Mutating a minibinder against a Pseudoteredinibacter RimI-like enzyme

The target was the ribosomal protein S18 acetylase RimI-like enzyme from Pseudoteredinibacter, or possibly one domain of it.

Target sequence: MPNRKVHECHLDELNEAHWSLMLMADPDREVISNYLPDCRIFSVNTNGSPIALALLLGAESAYGKKLALSEGEAELINIAVILEQQGKGLAKQLIQHCIEVGRQDGLRSLWIGTGNSSLSQLALYQKMGFRLHHIVPDYFSEYPETIIENGIECLDMLRLQLRFECEVSDVRTEN

Starting minibinder: MIDQMVLIENMLEKYKDKDLTPEQRKAYELFKEVYDLYKELAKDGSSSEEAFKKYIDLLEAANDAYAKGFGGSGLLSPKKR

Computed backbone of the complex, before any changes:
């Protein structure tokens, strides 16, 4: 099958299916509510319902300034795929779309963050051109329970960055 | 970002064989229901808006029950928020 088309949502289109997806990637509803109005919202849908979602937050927004994003930067702040559809390239499709949007908008860089224990996410982001940039130690230590993922204690936020090329070199390599 | 189900799975595994107070037991059972409902929603992929609302309402009830039984703001909320 051809890849499903990415749909850009308006905030007033969001329903419980969208909220369920966003909560998968960021369990704190209050935090989501603070950044969601500042985001561009992209979904992949089946039968009118989202099966994957990505939120792209610009530096100029109130929440982007709270995150100390610099001018010309954005962050993929929330990405989720429903369980049955995981491993089928939907996250890659949404990330690729956000990279293309960022390139078209003339951004300098794009950010993404994940836990130190999220090994498949780390592999995916690096394969897509994000590079490890820095660590926020103990970022996840404030949750009430110890978080174990892949047999690894989740403690640190890993910050990855994709920089857009401004030179005449061929940055459109297919791989 | 952190996978919500990782937090829930860890909690369920930690407390599955523990002596819990009634309030702690309620939180455990509600998160077990959340986990089961999530797997059914994700399995279907075409679940109704009403089914997703039921999931979200249950998730909130479970998190509130956790706060009552274990303290703090809930399983899904970091302390410094």
């Amino acid at each position: 099958m051809p890849n499903r088309k990415v749909h850009e949502c308006h905030l007033d289109e969001l329903n419980e299916a969208h909220w369920s997806l966003m909560l998968m990637a960021d369990p704190d509803r209050e935090v989501i509510s603070n950044y969601l109005p500042d985001c561009r919202i992209f979904s992949v849908n089946t039968n009118g319902s989202p099966i994957a979602l990505a939120l792209l937050l610009g530096a100029e927004s109130a929440y982007g300034k709270k995150l100390a994003l610099s001018e010309g930067e954005a962050e993929l702040i929330n990405i989720a795929v429903i369980l049955e559809q995981q491993g089928k390239g939907l996250a890659k499709q949404l990330i690729q779309h956000c990279i293309e949007v960022g390139r078209q908008d003339g951004l300098r860089s794009l950010w993404i963050g994940t836990g130190n224990s999220s090994l498949s996410q780390l592999a995916l982001y690096q394969k897509m051109g994000f590079r490890l940039h820095h660590i926020v130690p103990d970022y996840f230590s404030e949750y009430p329970e110890t978080i174990i993922e892949n047999g690894i204690e989740c403690l640190d936020m890993l910050r990855l960055q994709l920089r857009f090329e401004c030179e005449v070199s061929d940055v459109r390599t297919e791989n | 970002m952190i996978d919500q189900m990782v937090l829930i799975e860890n909690m369920l595994e930690k407390y599955k064989d523990k002596d819990l107070t009634p309030e702690q037991r309620k939180a455990y059972e509600l998160f077990k229901e959340v986990y089961d409902l999530y797997k059914e929603l994700a399995k279907d992929g075409s679940s109704s808006e009403e089914a997703f609302k039921k999931y979200i309402d249950l998730l909130e009830a479970a998190n509130d029950a956790y706060a009552k039984g274990f303290g703090g703001s809930g399983l899904l909320s970091p302390k410094k928020r």

All structures and binding outcomes here were computed, and none was checked by experiment.

1. I56L changed a residue in the binder's third helix that rested against the target's Glu16, Trp19 and Leu23. In complex with the target, this mutant was predicted to have enhanced affinity, and it became the current lead. Leu56 kept Glu16 and Trp19 and traded Leu23 for Ser20, while the binder's Glu60 lost a salt bridge to the target's Arg29. Leucine, which branches farther from the backbone, may have fitted this target helix more comfortably.

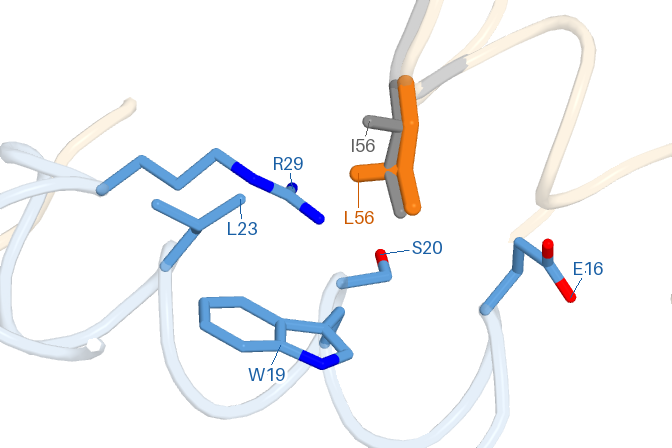
I56L near the target's Glu16, Trp19, Ser20 and Leu23, with the old side chain gray, the new one orange and target residues blue. These views use one predicted model apiece and draw its polar contacts as dashes; the description keeps to bonds found in a majority of the models.

2. N10F replaced a first-helix asparagine that hydrogen-bonded to the backbone of the target's Ile148. Predicted binding got far worse. Phe10 touched the target's Glu145, Thr146 and Ile148, but its ring could not supply that bond, which probably mattered more than added surface. The binder's Met1 also lost its backbone bond to the target's Gly113.

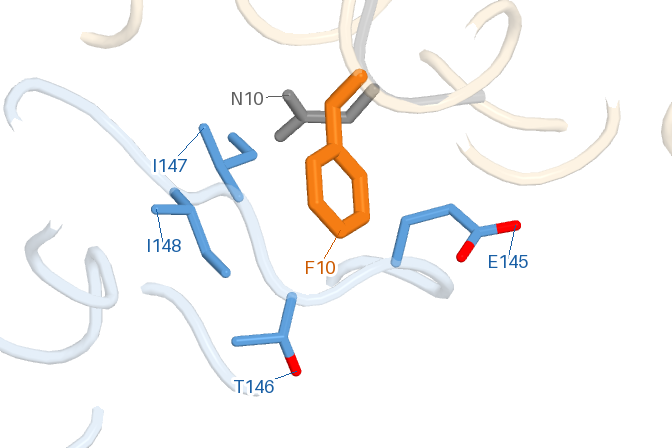
N10F beside target residues Glu145 to Ile148.

3. A42S and L76F came together. The binder's Ala42, in the second helix, touched the target's Leu83 and made a backbone bond with Glu84, while Leu76, in the binder's tail, lay against the target's Pro27. Binding was expected to stay level, and the lead was kept. Both replacements preserved those contacts, which may explain the tolerance, and Ser42 also reached the target's Ile82.

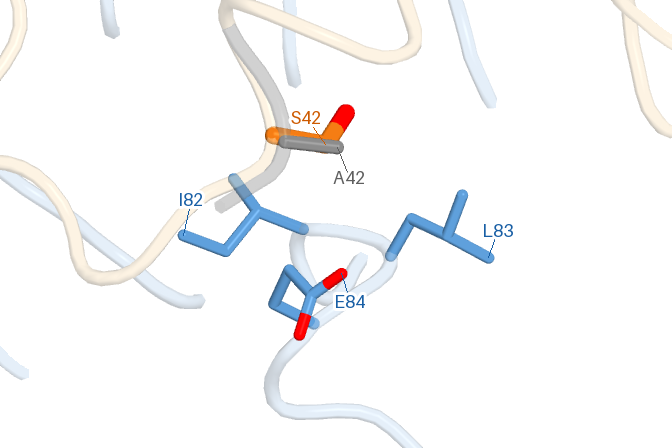
A42S with the target's Ile82, Leu83 and Glu84.

4. F52H was paired with S77N. The binder's Phe52, in the third helix, covered the target's Glu16, Ala17 and Ser20, whereas Ser77, in the tail, only grazed the target's Asp28, Tyr143 and Pro144. The pair was predicted to be favorable for binding and joined I56L in the current lead. His52 retained Glu16 and Ala17 and hydrogen-bonded to Ser20, while Asn77 hydrogen-bonded to Asp28. Each plausibly gave an exposed polar group a partner, but neither was tested alone.

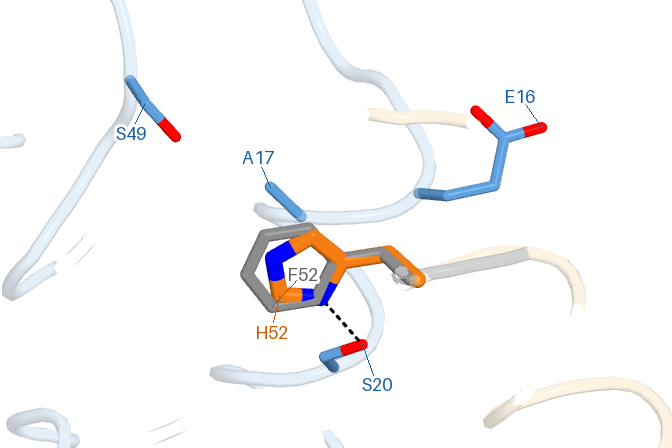
F52H with the target's Glu16, Ala17 and Ser20.

5. G45L and S73K altered two binder loop residues. The backbone of Gly45 bonded to the target's Ser49, and Ser73 had no lasting contact. The mutant was modelled as affinity-neutral and was set aside. Leu45 exchanged that bond for contacts with the target's Thr46, Ile82 and Gln85, perhaps an even trade, while Lys73 found no steady partner.

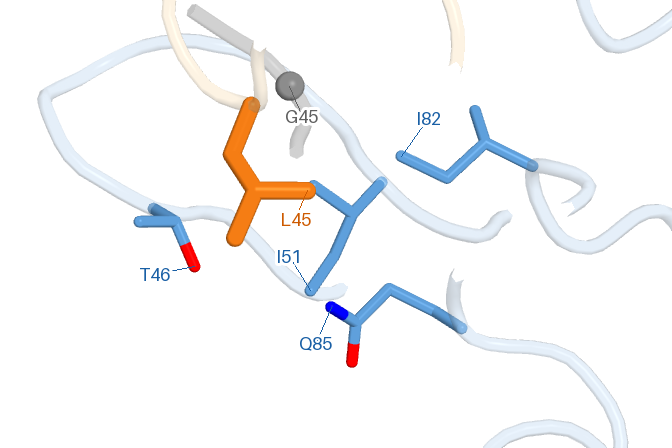
G45L among the target's Thr46, Ile51, Ile82 and Gln85.

6. L7I changed a first-helix leucine that sat against the target's Tyr143 and Ile147. Computed binding stayed about where it was, so the lead stood. Ile7 touched the same residues, suggesting that this hydrophobic patch accepted either shape.

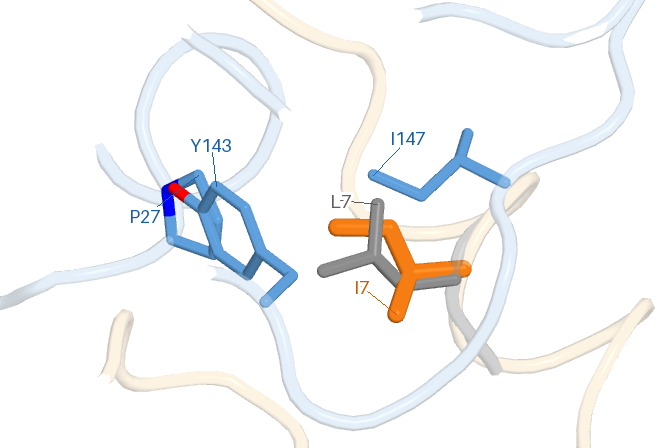
L7I with the target's Pro27, Tyr143 and Ile147.

7. K53R and L76V altered the binder's third-helix Lys53, which touched the target's Glu16, and its Leu76, which touched the target's Pro27. Binding was expected to fall far below that of the current lead. Arg53 gained a salt bridge with Glu16 and Val76 still reached Pro27, but backbone bonds from the binder's Met1 and Lys79 to the target's Gly113 and Glu142, respectively, disappeared. Looser anchoring at both ends may have outweighed the salt bridge, though neither mutation could be singled out.

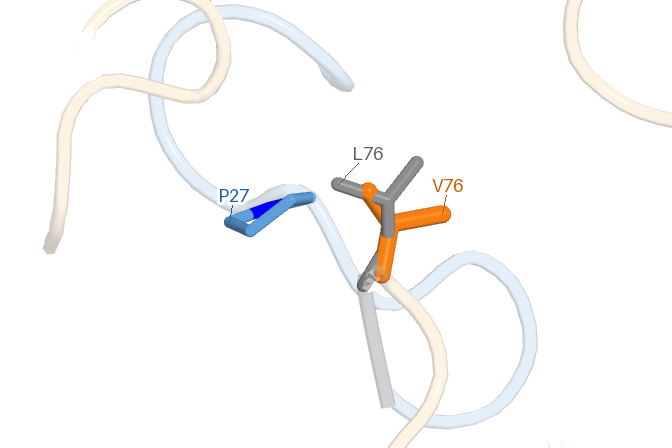
L76V beside the target's Pro27.

8. Q4L replaced a first-helix glutamine that touched the target's Leu23, Met24 and Pro27 and bonded through its side chain to the Leu23 backbone. It was predicted to be neutral for binding and was not adopted. Leu4 lost that bond but kept the packing and a backbone bond with Met24, so covering this nonpolar patch seemed sufficient.

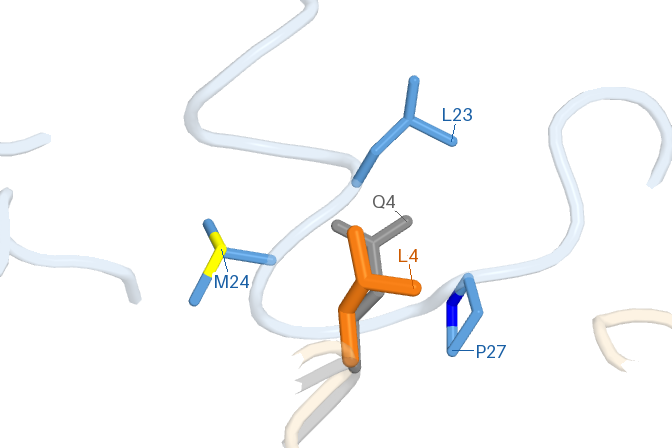
Q4L against the target's Leu23, Met24 and Pro27.

9. A42G removed the binder methyl group that met the target's Leu83, at a residue also backbone-bonded to the target's Glu84. The mutant was computed to be affinity-neutral, leaving the lead unchanged. Gly42 merely brushed Glu84, which suggested that alanine's contacts contributed little.

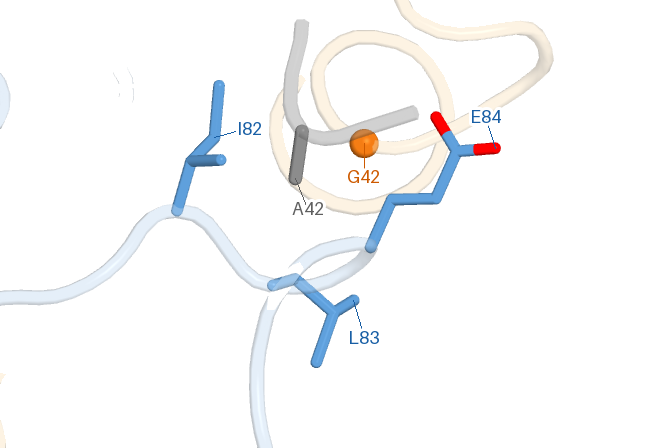
A42G near the target's Ile82, Leu83 and Glu84.

10. Q4L and A42G were then combined, changing the binder's glutamine at the target's Leu23, Met24 and Pro27 and its alanine at Leu83 and Glu84. Predicted binding again held steady, and the lead remained. Leu4 kept its packing and Gly42 made little contact, so the two neutral mutations showed no sign of cooperating.

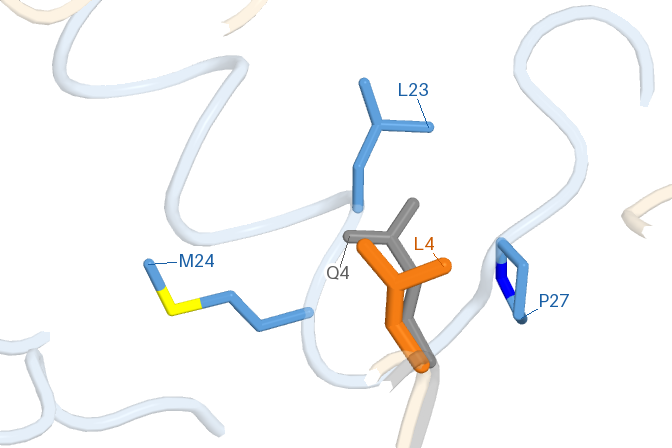
Q4L in the double mutant, with the target's Leu23, Met24 and Pro27.

11. E49F replaced a third-helix glutamate that touched and hydrogen-bonded to the target's Asn15 but lay near the like-charged Glu16. Binding was expected to decrease relative to the current lead. Phe49 touched only Glu16, and the binder's Tyr55 left the target's Ser20. A bulky ring probably suited this polar spot poorly, even with the repulsion gone. The lost hydrogen bond was unlikely to be the whole reason, since it also vanished in the neutral A42G single mutant.

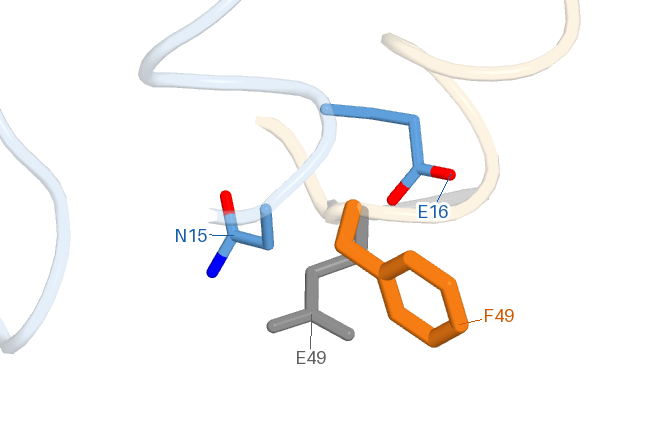
E49F with the target's Asn15 and Glu16.

12. N77F changed the tail asparagine that hydrogen-bonded to the target's Asp28. It was predicted to be strongly unfavorable for binding. Phe77 lay against Asp28 without bonding to it, and the binder's Met1 again lost its bond to the target's Gly113. The carboxylate apparently preferred a polar neighbor to a hydrophobic ring.

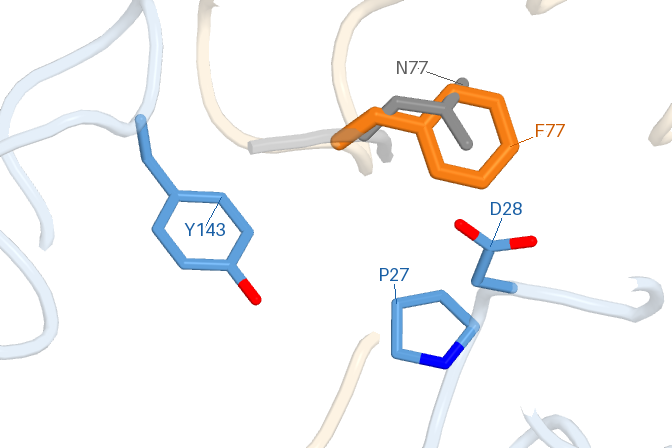
N77F with the target's Pro27, Asp28 and Tyr143.

13. L59I altered a third-helix leucine that scarcely reached the target's Leu23. The mutation was modelled as affinity-reducing. Ile59 had no persistent target contact, and the interface changes did not readily explain the decline. A beta-branched side chain may have disturbed the binder's own helix packing.

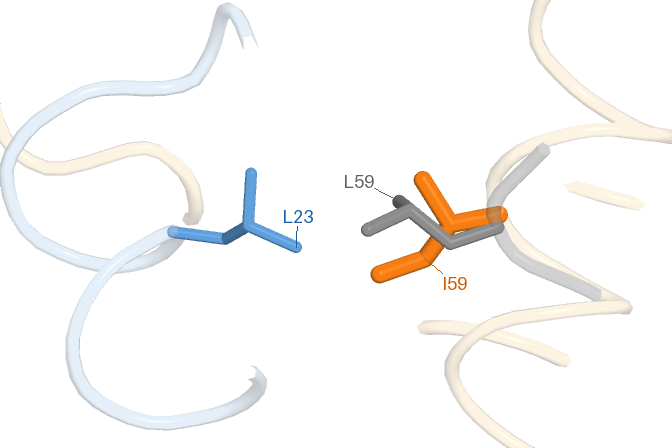
L59I near the target's Leu23.

14. N10M changed the binder asparagine that bonded to the backbone of the target's Ile148. Computed binding got worse. Met10 still touched Ile148 without the hydrogen bond, and the bond from the binder's Met1 to the target's Gly113 was lost too. With both a ring and a flexible chain falling short, the position seemed to need its polar group.

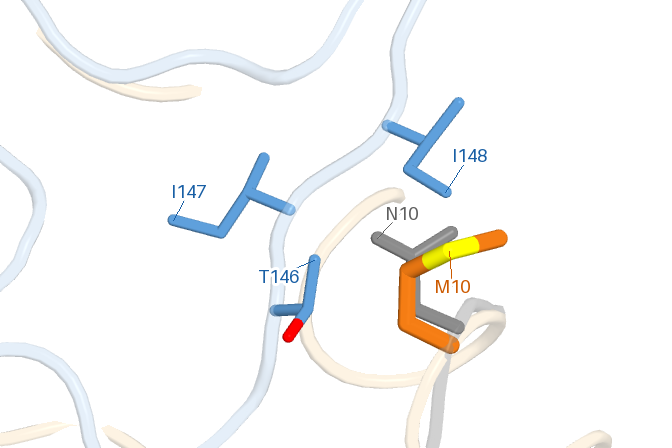
N10M beside the target's Thr146, Ile147 and Ile148.

15. L75H and R81K changed the binder's tail, where Leu75 rested on the target's Glu145 and Arg81 skimmed Tyr139 and Glu142. Binding was expected to drop sharply from the current lead. His75 moved to the target's Asp28, Lys81 had no steady contact, and the binder's Ile2 and Gln4 lost packing with the target's Pro27 and Leu23, respectively. A shifted tail may have unsettled the nearby N-terminus, but the two mutations were not separated.

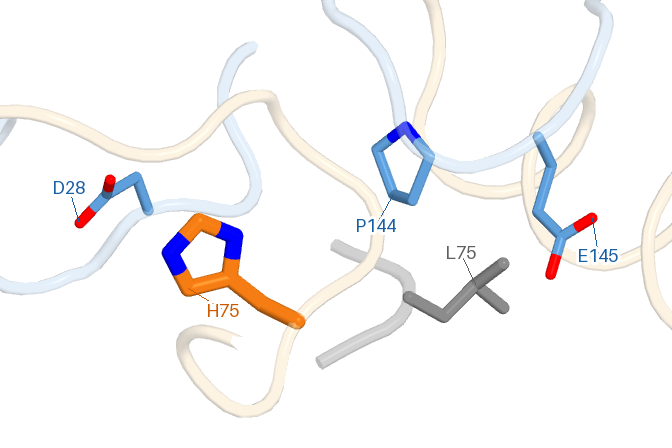
L75H with the target's Asp28, Pro144 and Glu145.

16. Q4R and R81K changed the binder's Gln4, at the target's Leu23, Met24 and Pro27, and its Arg81, loosely beside the target's Tyr139 and Glu142. The pair was predicted to be highly unfavorable for binding. Arg4 kept glutamine's contacts and Lys81 grazed Glu142, while the binder's Leu56 left the target's Trp19. A charge on the nonpolar patch may have been costly, but R81K appeared in the previous mutant too, so the cause remained open.

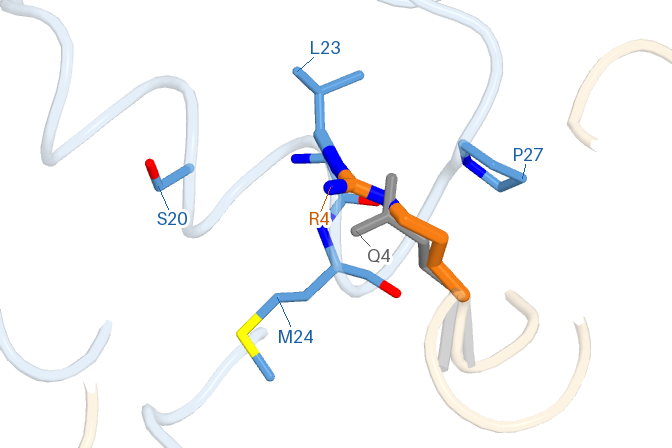
Q4R with the target's Ser20, Leu23, Met24 and Pro27.

17. I2L and R81H altered opposite ends of the binder. Ile2 made a backbone bond with the target's Ala25 and nestled against Pro27, Phe140 and Ile147, while Arg81 only skirted the target. The mutant was predicted to be affinity-neutral and was not carried forward. Leu2 kept those contacts and added the target's Tyr143, and His81 had no stable partner. Arginine at position 81 therefore seemed dispensable, at least in this pairing.

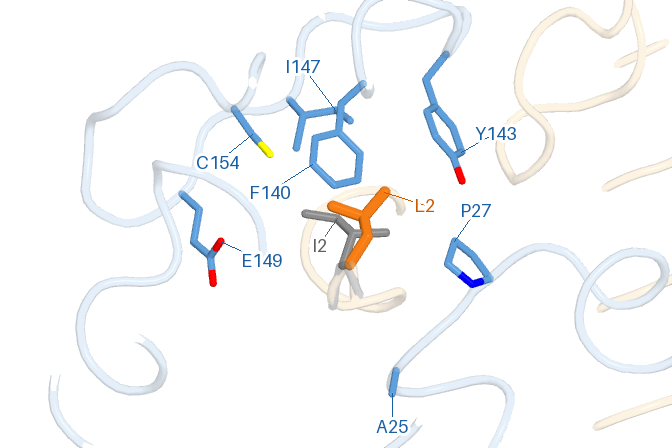
I2L among the target's Ala25, Pro27, Phe140, Tyr143 and Ile147.

18. A42I and E49Y replaced the binder's Ala42, at the target's Leu83 and Glu84, and its Glu49, bonded to the target's Asn15. Modelled binding got worse. Ile42 lost alanine's contacts and only brushed the target's Ile82, while Tyr49 touched Asn15 and Glu16 without a hydrogen bond. The result echoed E49F, although extra bulk at position 42 could also have contributed.

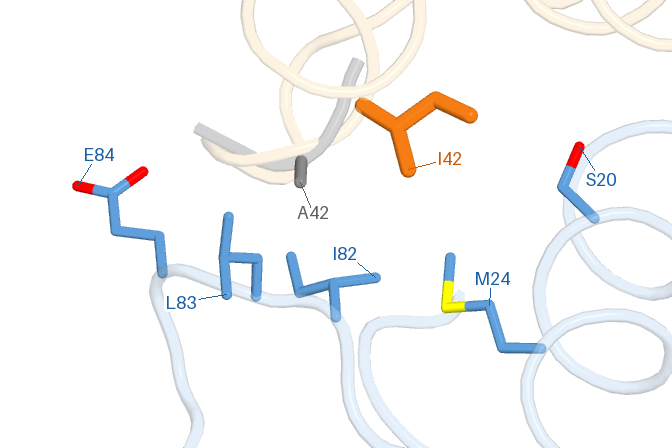
A42I near the target's Ile82, Leu83 and Glu84.

The best design overall was mutant 4, which carried F52H, I56L and S77N and was predicted, with a confidently modelled interface, to bind better than the start.

Final sequence: MIDQMVLIENMLEKYKDKDLTPEQRKAYELFKEVYDLYKELAKDGSSSEEAHKKYLDLLEAANDAYAKGFGGSGLLNPKKR

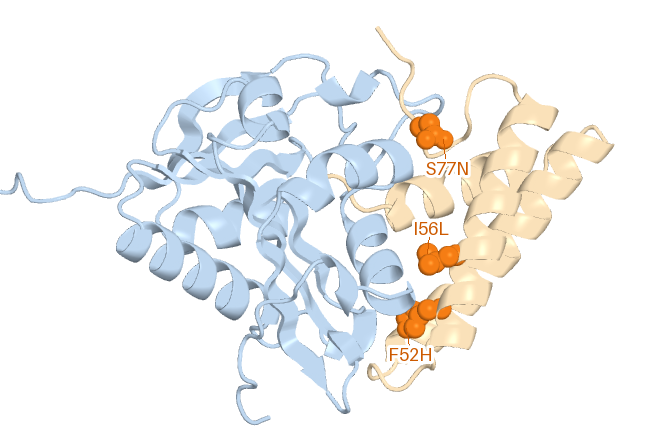
The final complex, with the target pale blue, the binder pale orange and the side chains that differ from the start as orange spheres.

The predictions favored a hydrophobic binder N-terminus held by backbone bonds. Met1 sat among the target's Ala25, Ile77, Ile79 and Ile112, and every mutant that lost its bond to Gly113 fared worse. Binder positions 2 and 7 accepted leucine or isoleucine against the target's loop around Ile147, and position 4 accepted glutamine or leucine. Along the target helix bearing Glu16, Trp19 and Ser20, the binder did best with Leu56 and with His52, the latter introduced alongside Asn77.

At polar sites, the predictions favored hydrogen-bonding side chains: the binder's Asn10 for the target's Ile148 backbone, Asn77 for Asp28 and Glu49 for Asn15. The binder's Lys14, Tyr15 and Tyr66 also engaged the target's Glu145, though they were never varied. The changes to avoid were large hydrophobic residues at binder positions 10, 49 and 77 and isoleucine at 59, while K53R, L76V, L75H, Q4R and R81K remained suspect only from paired mutations.